# Recognition of a bacterial alkylhydroperoxidase domain by a minibinder

The surface covered by the binder was largely helical, with charged side chains surrounding an aromatic patch. It belonged to a bacterial alkylhydroperoxidase domain protein of the Avi_7169 family. All structures and outcomes here were computed, and none was tested experimentally.

Target: MTGFTQDRLGWTPWLPPLAEEELTEEHHEALVDRARAASPYFLLLARDPAVLHARTKTDNDIFHNADGGLPRAERELAATATSRRNGCVFCASVHARFASHHSKRPEDVQRLLDQGVGAPQDARWQAVVDAAAALASTPSDLGPEHIDALRDAGLDDLAVSDVIHAAAFFNWANRLMLSLGEPVEEATR

Starting binder: MEKFEELYERVKESFSEEVVKVAEELLNVGIEYVSEFGNVTQDDLLAMDDDDLEFFLLDFIEH

The predicted pose of the binder on its target:
């Protein structure tokens, strides 16, 4: 069983992905960028190109909208906390690395992976992690006190919404990743 | 295309086969598209250090 890590991981699908040779123009449009064809996860999702297209446009807005309220690092933090809470080792690996890269705080991100969503963080990161973790419960434990903590940490309404969307999106992404395959350690290189 | 070929040769020397495969796929779309996607200028893309370049390329396949 692969533990939580910032190291890059592979992922082995449980359903057959499309071969790159099978991709049509519809598949490439759904990938948005042809480079995603390097990923067995996206090649598996390409079996339903309408869903893949919608998912990719949503992900691009959640994480790459330069005019959004929340900095990229904290969008990645919300995804990481959600993934740590849900046990998605692959998603946690990816998004912890991006959170560390964009924040320049790799030790704080590592503490989240090592100790879980209860790990100590500064007030702003704690508010983000707590909201993401609370949302991940079923039923959700997120309440007005989580929104208040985000506001007290300086997040405006758009930034609060961004935390919620990143966390909610990663509840979907974690379930897909956990249900369609499994993480593996990268081989060499 | 020459600018992106410079990036491609650098990627081959520096990064894993998976990242190299990303760079190969991106050659088909051209450096103008890649710089627009990343919200960077072409000169910014060429000036990235190895760490920034690797994370930039990984965005295409890990998101």
């Amino acid at each position: 069983m692969t533990g939580f890590t910032q190291d890059r991981l592979g992922w082995t699908p449980w359903l057959p992905p499309l071969a790159e040779e099978e991709l049509t123009e519809e598949h490439h449009e759904a990938l948005v960028d042809r480079a995603r064809a390097a990923s067995p996860y996206f090649l598996l999702l390409a079996r339903d190109p309408a869903v893949l297209h919608a998912r990719t446009k949503t992900d691009n807005d959640i994480f790459h909208n330069a005019d959004g309220g929340l900095p990229r690092a904290e969008r990645e933090l919300a995804a990481t906390a959600t993934s740590r809470r849900n046990g998605c080792v692959f998603c946690a690996s990816v998004h912890a690395r991006f959170a560390s890269h964009h924040s320049k705080r790799p030790e704080d991100v590592q503490r989240l992976l090592d100790q879980g969503v209860g790990a100590p963080q500064d007030a702003r990161w704690q508010a983000v992690v707590d909201a993401a973790a609370a949302l991940a419960s079923t039923p959700s434990d997120l309440g007005p006190e989580h929104i208040d903590a985000l506001r007290d940490a300086g997040l405006d309404d758009l930034a609060v919404s961004d935390v919620i969307h990143a966390a909610a999106f990663f509840n979907w992404a974690n379930r897909l990743m956990l249900s369609l395959g499994e993480p593996v350690e990268e081989a060499t290189r | 295309m020459e600018k992106f070929e410079e990036l491609y040769e650098r990627v081959k020397e520096s990064f894993s086969e998976e990242v190299v495969k990303v760079a190969e796929e991106l050659l088909n779309v051209g450096i103008e598209y890649v710089s627009e996607f990343g919200n960077v200028t072409q000169d910014d893309l060429l000036a990235m250090d190895d760490d920034d370049l690797e994370f930039f390329l990984l965005d295409f396949i890990e998101h």

The 63-residue binder laid its second helix against target A35 and A38, and its fourth helix and terminal H63 against the region around target F98. Each candidate was made from the best design so far, called the parent, and compared with it.

## The central loop and the fourth helix

The first candidate, E5D+E36S+D51E, was predicted to strengthen the interface and became the parent. Binder E36 had made no steady contact, whereas serine hydrogen-bonded to target D33 and N60, plausibly suiting an acidic neighbor better. Binder E51 kept the hydrogen bond to target H101, packed against it and reached far enough for a salt bridge with K104. Position 5 stayed clear of the target.

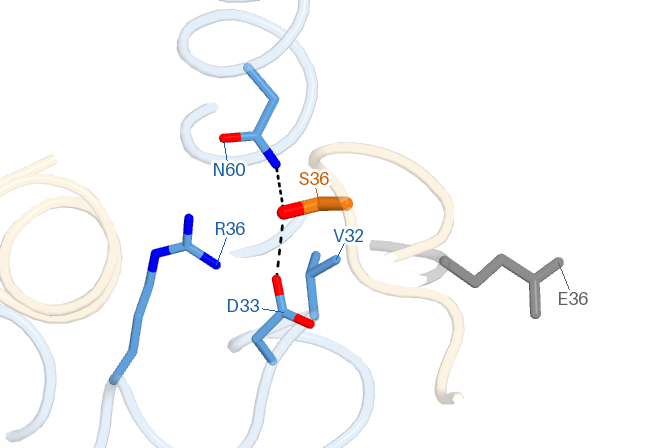
Binder E36S near target V32, D33, R36 and N60, with the old binder overlaid on the new pose, the old side chain gray, the new orange and target residues blue. Here and below, any dashes link polar atoms that lie close in one sampled model; the description keeps to bonds found in a majority of the models.

Between S35R+E51S and its parent, the better predicted binder was the variant, which was carried forward. Binder position 35, formerly just grazing target D33, now made a backbone hydrogen bond to it, and binder S36 added a hydrogen bond to target R36. Serine 51 still bonded to target H101 but gave up K104, so that salt bridge appeared dispensable here.

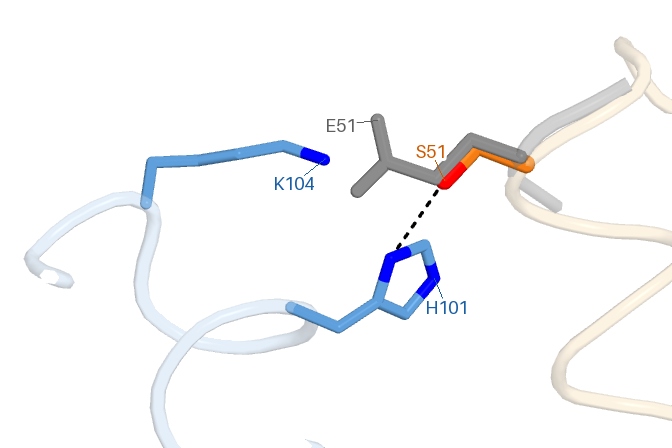
Binder E51S beside target H101 and K104.

For S36E+S51E+L58M, predicted affinity was far lower than the parent's. Binder E36 traded serine's hydrogen bonds to target D33, R36 and N60 for a salt bridge with K57, and binder R35 lost its bond to target D33. Binder E51 packed on target H101 without bridging to K104, while position 58 remained marginal.

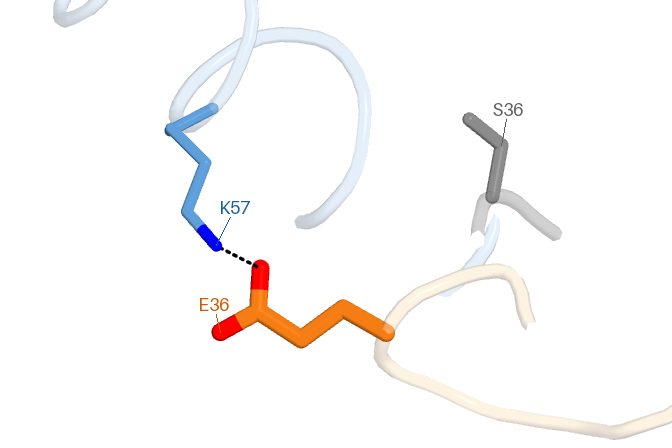
Binder S36E and target K57, with the parent overlaid on the new pose.

With S51E+L58M alone, the modelled interface also bound far worse, so losing S36 was not needed for a decline. Binder E51 again lacked the bridge to target K104. Binder M58 rested on target R8, which leucine had only brushed, and binder H63 stopped packing on target E76. These modest changes did not explain so large an effect.

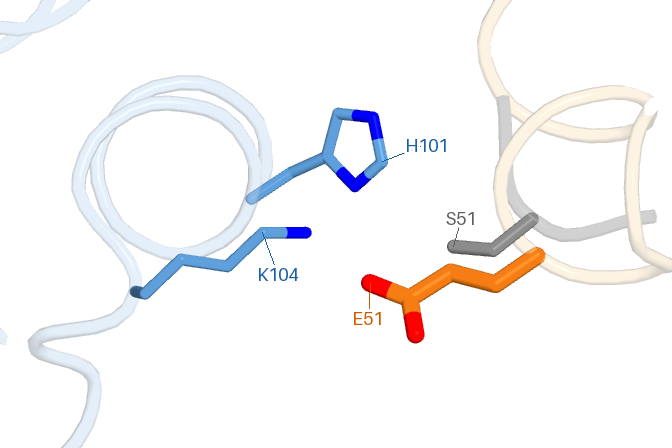
Binder S51E beside target H101 and K104.

## The second helix and the aromatic patch

E25M+R35D+S36E weakened the predicted interface. Binder M25 kept target A35 and exchanged R34 for A37 and A38, reasonable partners for a nonpolar chain. In the loop, however, D35 lost steady contact and E36 again turned to target K57. Acidic residues were probably ill suited to holding the similarly charged target D33.

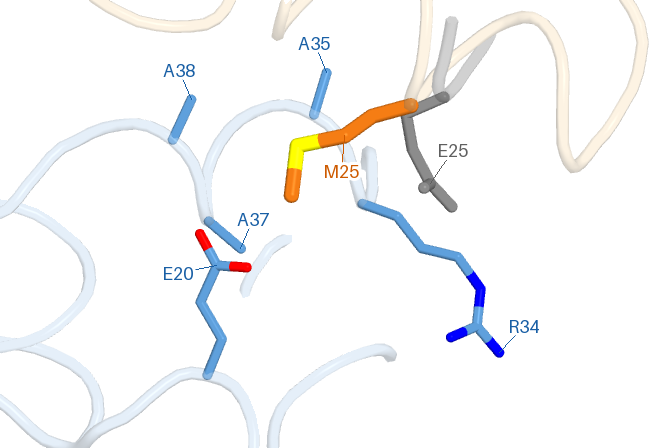
Binder E25M among target E20, R34, A35, A37 and A38.

Set against E18Q+D59Y+I61L, the parent was by far the better predicted binder. Binder Y59 made new hydrogen bonds to target D59 and N60 but forfeited aspartate's salt bridge with target R72. Binder Q18 reduced a salt bridge with target R8 to a hydrogen bond, and L61 merely skimmed target A38, where isoleucine had packed. The loop's backbone bonds to target D33 also disappeared.

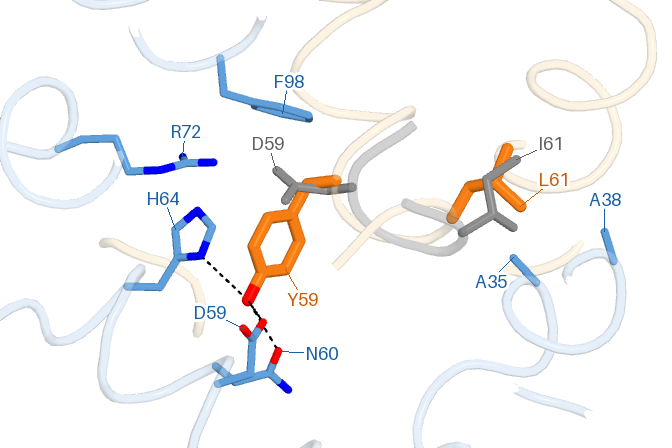
Binder D59Y and I61L with target A35, A38, D59, N60, H64, R72 and F98.

Q42K+S51E+E62F had higher predicted affinity and became the parent. Binder position 62 exchanged salt bridges with target R8 and R97 for packing on F90, V94 and F98, a nonpolar cluster that suits a phenyl ring. Binder E51 recovered the bridge to target K104, and position 42 made no steady contact. F62 was a plausible source of the gain, though it was never tested alone. The return of E51 also cast suspicion on L58M in the earlier declines.

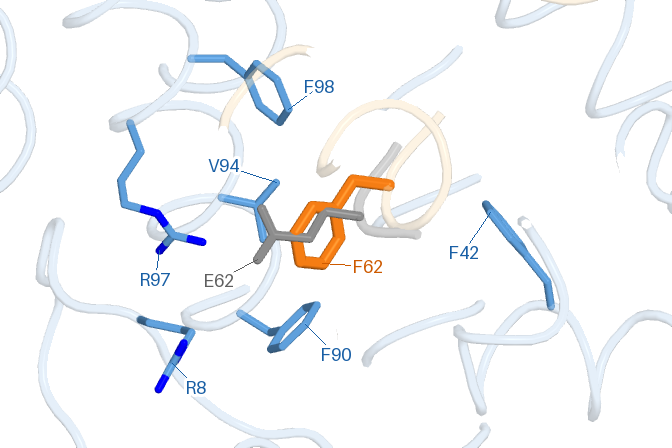
Binder E62F among target R8, F42, F90, V94, R97 and F98.

The L26R+V29I+L58F variant was predicted to bind far worse and had no reliable placement on the target. In the parent, binder L26 packed on target A35, while V29 and L58 lightly touched target R34 and F98, respectively. Arginine may have fitted poorly against the alanine, or the larger side chains may have crowded the interface.

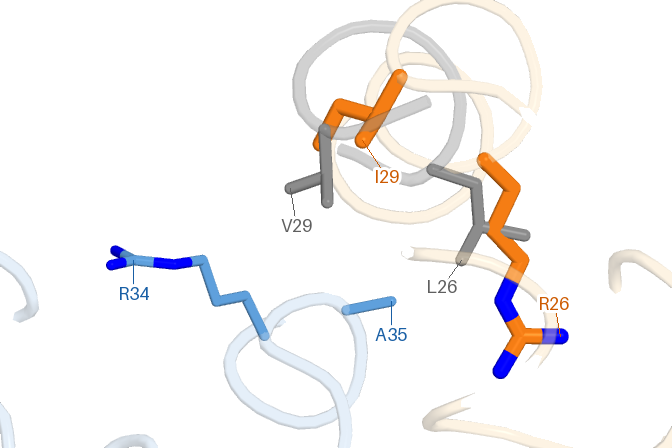
Binder L26R and V29I near target R34 and A35, with the variant overlaid on the parent's pose.

## The polar ridge and the binder's C-terminus

S36I+L58K greatly weakened the modelled interface. Binder I36 packed on target V32, D33 and R36 and made a backbone bond to H64, but lacked serine's hydroxyl and its bonds to D33 and R36. Binder K58 moved from the edge of target F98 to the like-charged R8. The whole binder shifted, and its second helix lost contacts with target E20, A35 and A38.

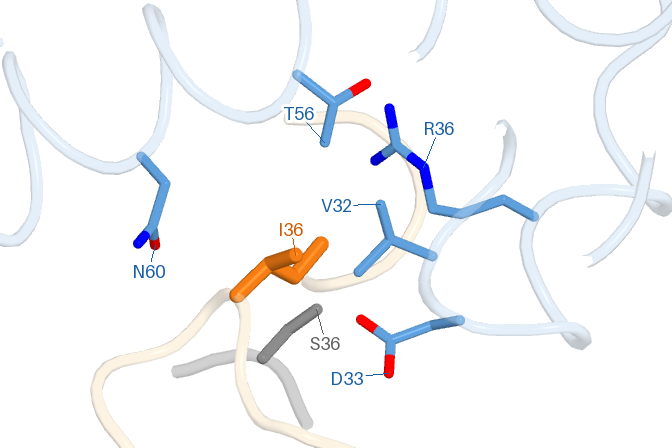
Binder S36I among target V32, D33, R36, T56 and N60.

Of D52G+D59G+F60W and the parent, predicted binding strongly favored the parent, and the variant's position was uncertain. Binder D52 had only grazed target H101, but binder D59 had paired with target R72 and packed on F98. Glycine could do neither and tends to destabilize helices. Tryptophan may also have been too large where binder F60 lay on target D33 and A35.

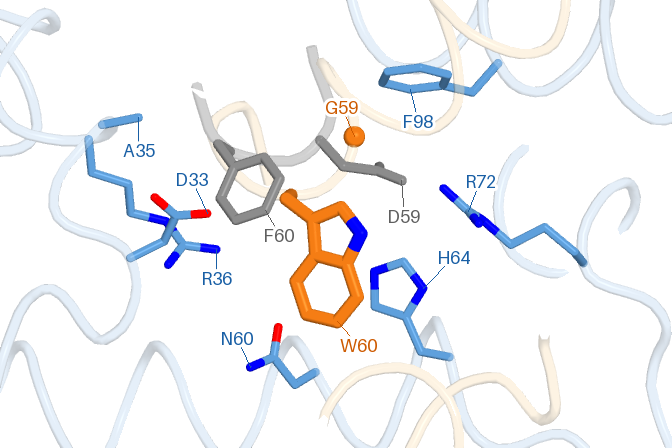
Binder F60W and D59G with target D33, A35, R36, N60, H64, R72 and F98.

Predicted affinity for D52A+F55Y+H63Y was far below the parent's. Binder A52 and Y55 touched the same residues as their predecessors. Binder Y63 occupied histidine's pocket and hydrogen-bonded to target E76 and H95, but lost bonds to target D59 and N60. The larger ring may have fitted less well, although such similar contacts left the size of the drop unexplained.

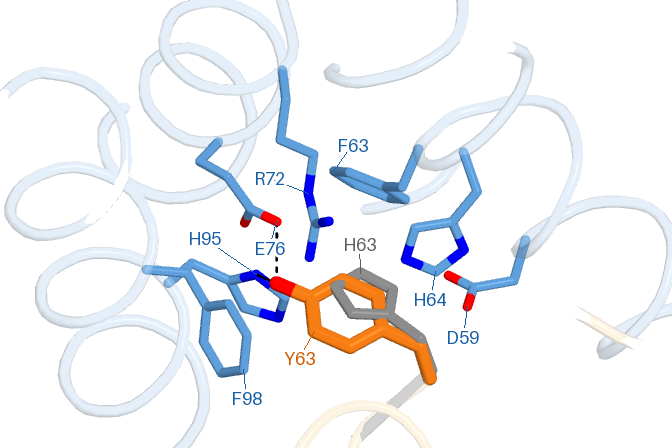
Binder H63Y among target D59, F63, H64, R72, E76, H95 and F98.

For K21Y+E25D+D59G, the computed interface bound far worse, with no dependable pose. The mutations removed the charges behind the salt bridges from binder K21 to target E20 and from binder D59 to target R72. They also shortened binder E25, which had packed on target R34 and A35, so both helices may have lost their hold.

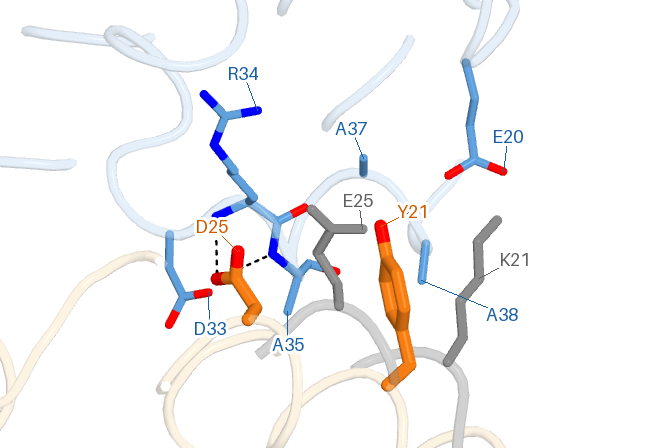
Binder E25D and K21Y with target E20, D33, R34, A35, A37 and A38.

L58I+D59G+F62Y was predicted to weaken the interface severely and likewise could not be placed with confidence. Binder L58 had made little contact, whereas F62 sat against target F90, V94 and F98, where an added hydroxyl might be unwelcome. The recurring D59G, which removed the partner of target R72, was an equally plausible cause.

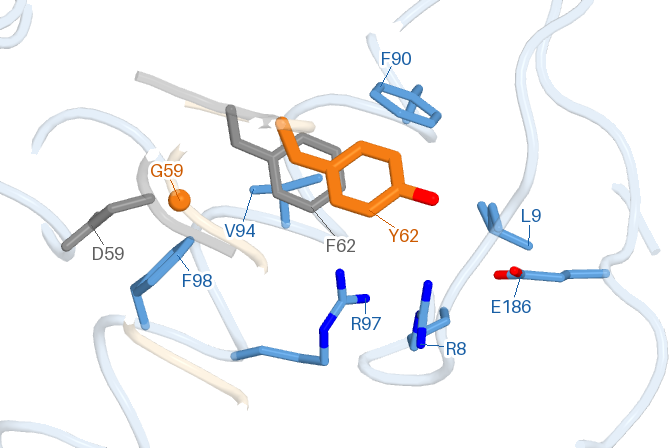
Binder F62Y and D59G, with target R8, L9, F90, V94, R97, F98 and E186.

## The flanks of the interface

Between E18M+L26F+F37L and the parent, the parent was the much stronger predicted binder. Binder M18 lost an already faint contact, and F26 no longer packed on target A35. Binder F37 had spanned target R36, N60 and H64, but the smaller leucine reached only H64. Binder R35 also let go of target E29, V32 and D33, suggesting that the loop had loosened.

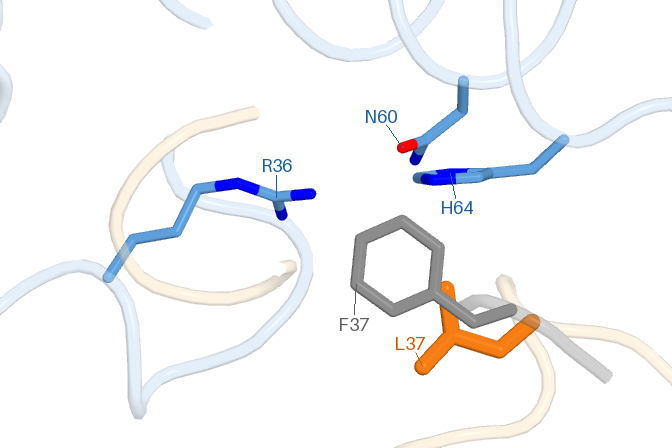
Binder F37L beside target R36, N60 and H64.

S16T+F37Y+D59E had far lower predicted affinity. Binder T16 replaced serine's hydrogen bond to target R8 with packing. Binder Y37 hydrogen-bonded to target R36 but left N60, while binder E59 kept the bridge to target R72 and added a bond to H64. Binder R35 lost target E29 and V32, and binder E25 came near the like-charged target E20. Even conservative mutations apparently disturbed their neighbors.

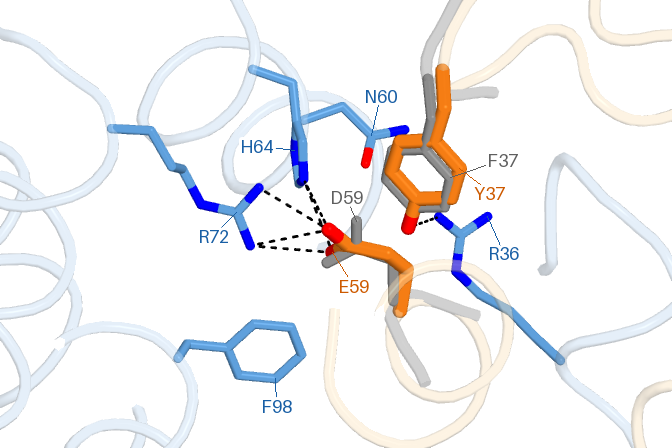
Binder D59E and F37Y with target R36, N60, H64, R72 and F98.

With E51Y+F55W, the interface was expected to bind far worse, and no trustworthy pose emerged. Tyrosine removed the charge with which binder E51 had engaged target K104. Binder F55 had packed on target R97, F98 and H101, where tryptophan may have lacked room.

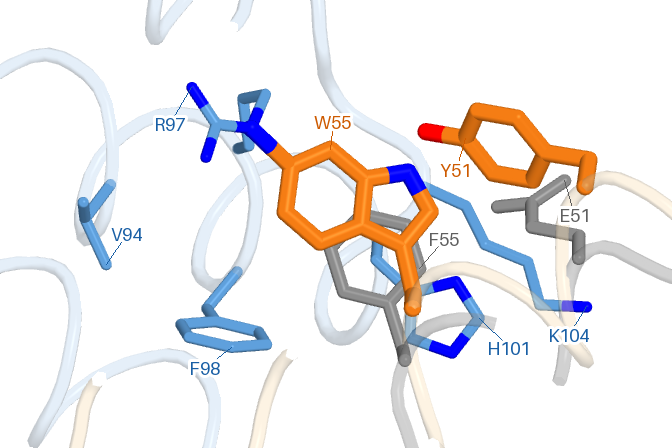
Binder F55W and E51Y with target V94, R97, F98, H101 and K104.

## The interface as a whole

The best design came from Q42K+S51E+E62F and differed from the start by E5D+S35R+E36S+Q42K+D51E+E62F. It was predicted to bind far better than the starting design, with a confidently modelled interface.

Final binder: MEKFDELYERVKESFSEEVVKVAEELLNVGIEYVRSFGNVTKDDLLAMDDEDLEFFLLDFIFH

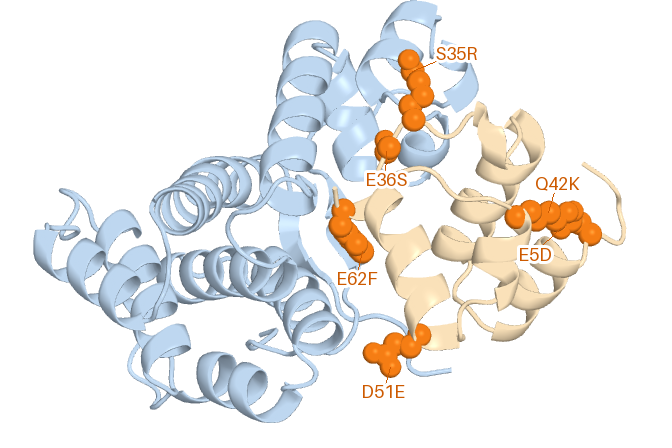
The final complex, with the target pale blue, the binder pale orange and side chains that differ from the start shown as orange spheres.

The predictions favored phenylalanine at binder positions 55 and 62 around target F98, and histidine at 63 in the adjoining, partly polar pocket. They favored aspartate at binder 59 for target R72, and a hydrogen-bonding side chain at 51 for target H101, with glutamate also able to reach K104.

Around target D33 and R36, the preferred binder residues were R35, the small polar S36 and the aromatic F37 and F60. On the second helix, binder K21 paired with target E20, while E25 and L26 covered target A35.

The predictions argued against acidic residues at binder 35 and 36, glycine at 59, bulkier aromatics in place of the existing rings, and replacing L58 despite its sparse contacts. Because mutations always came in groups, these preferences remained inferences about the individual positions.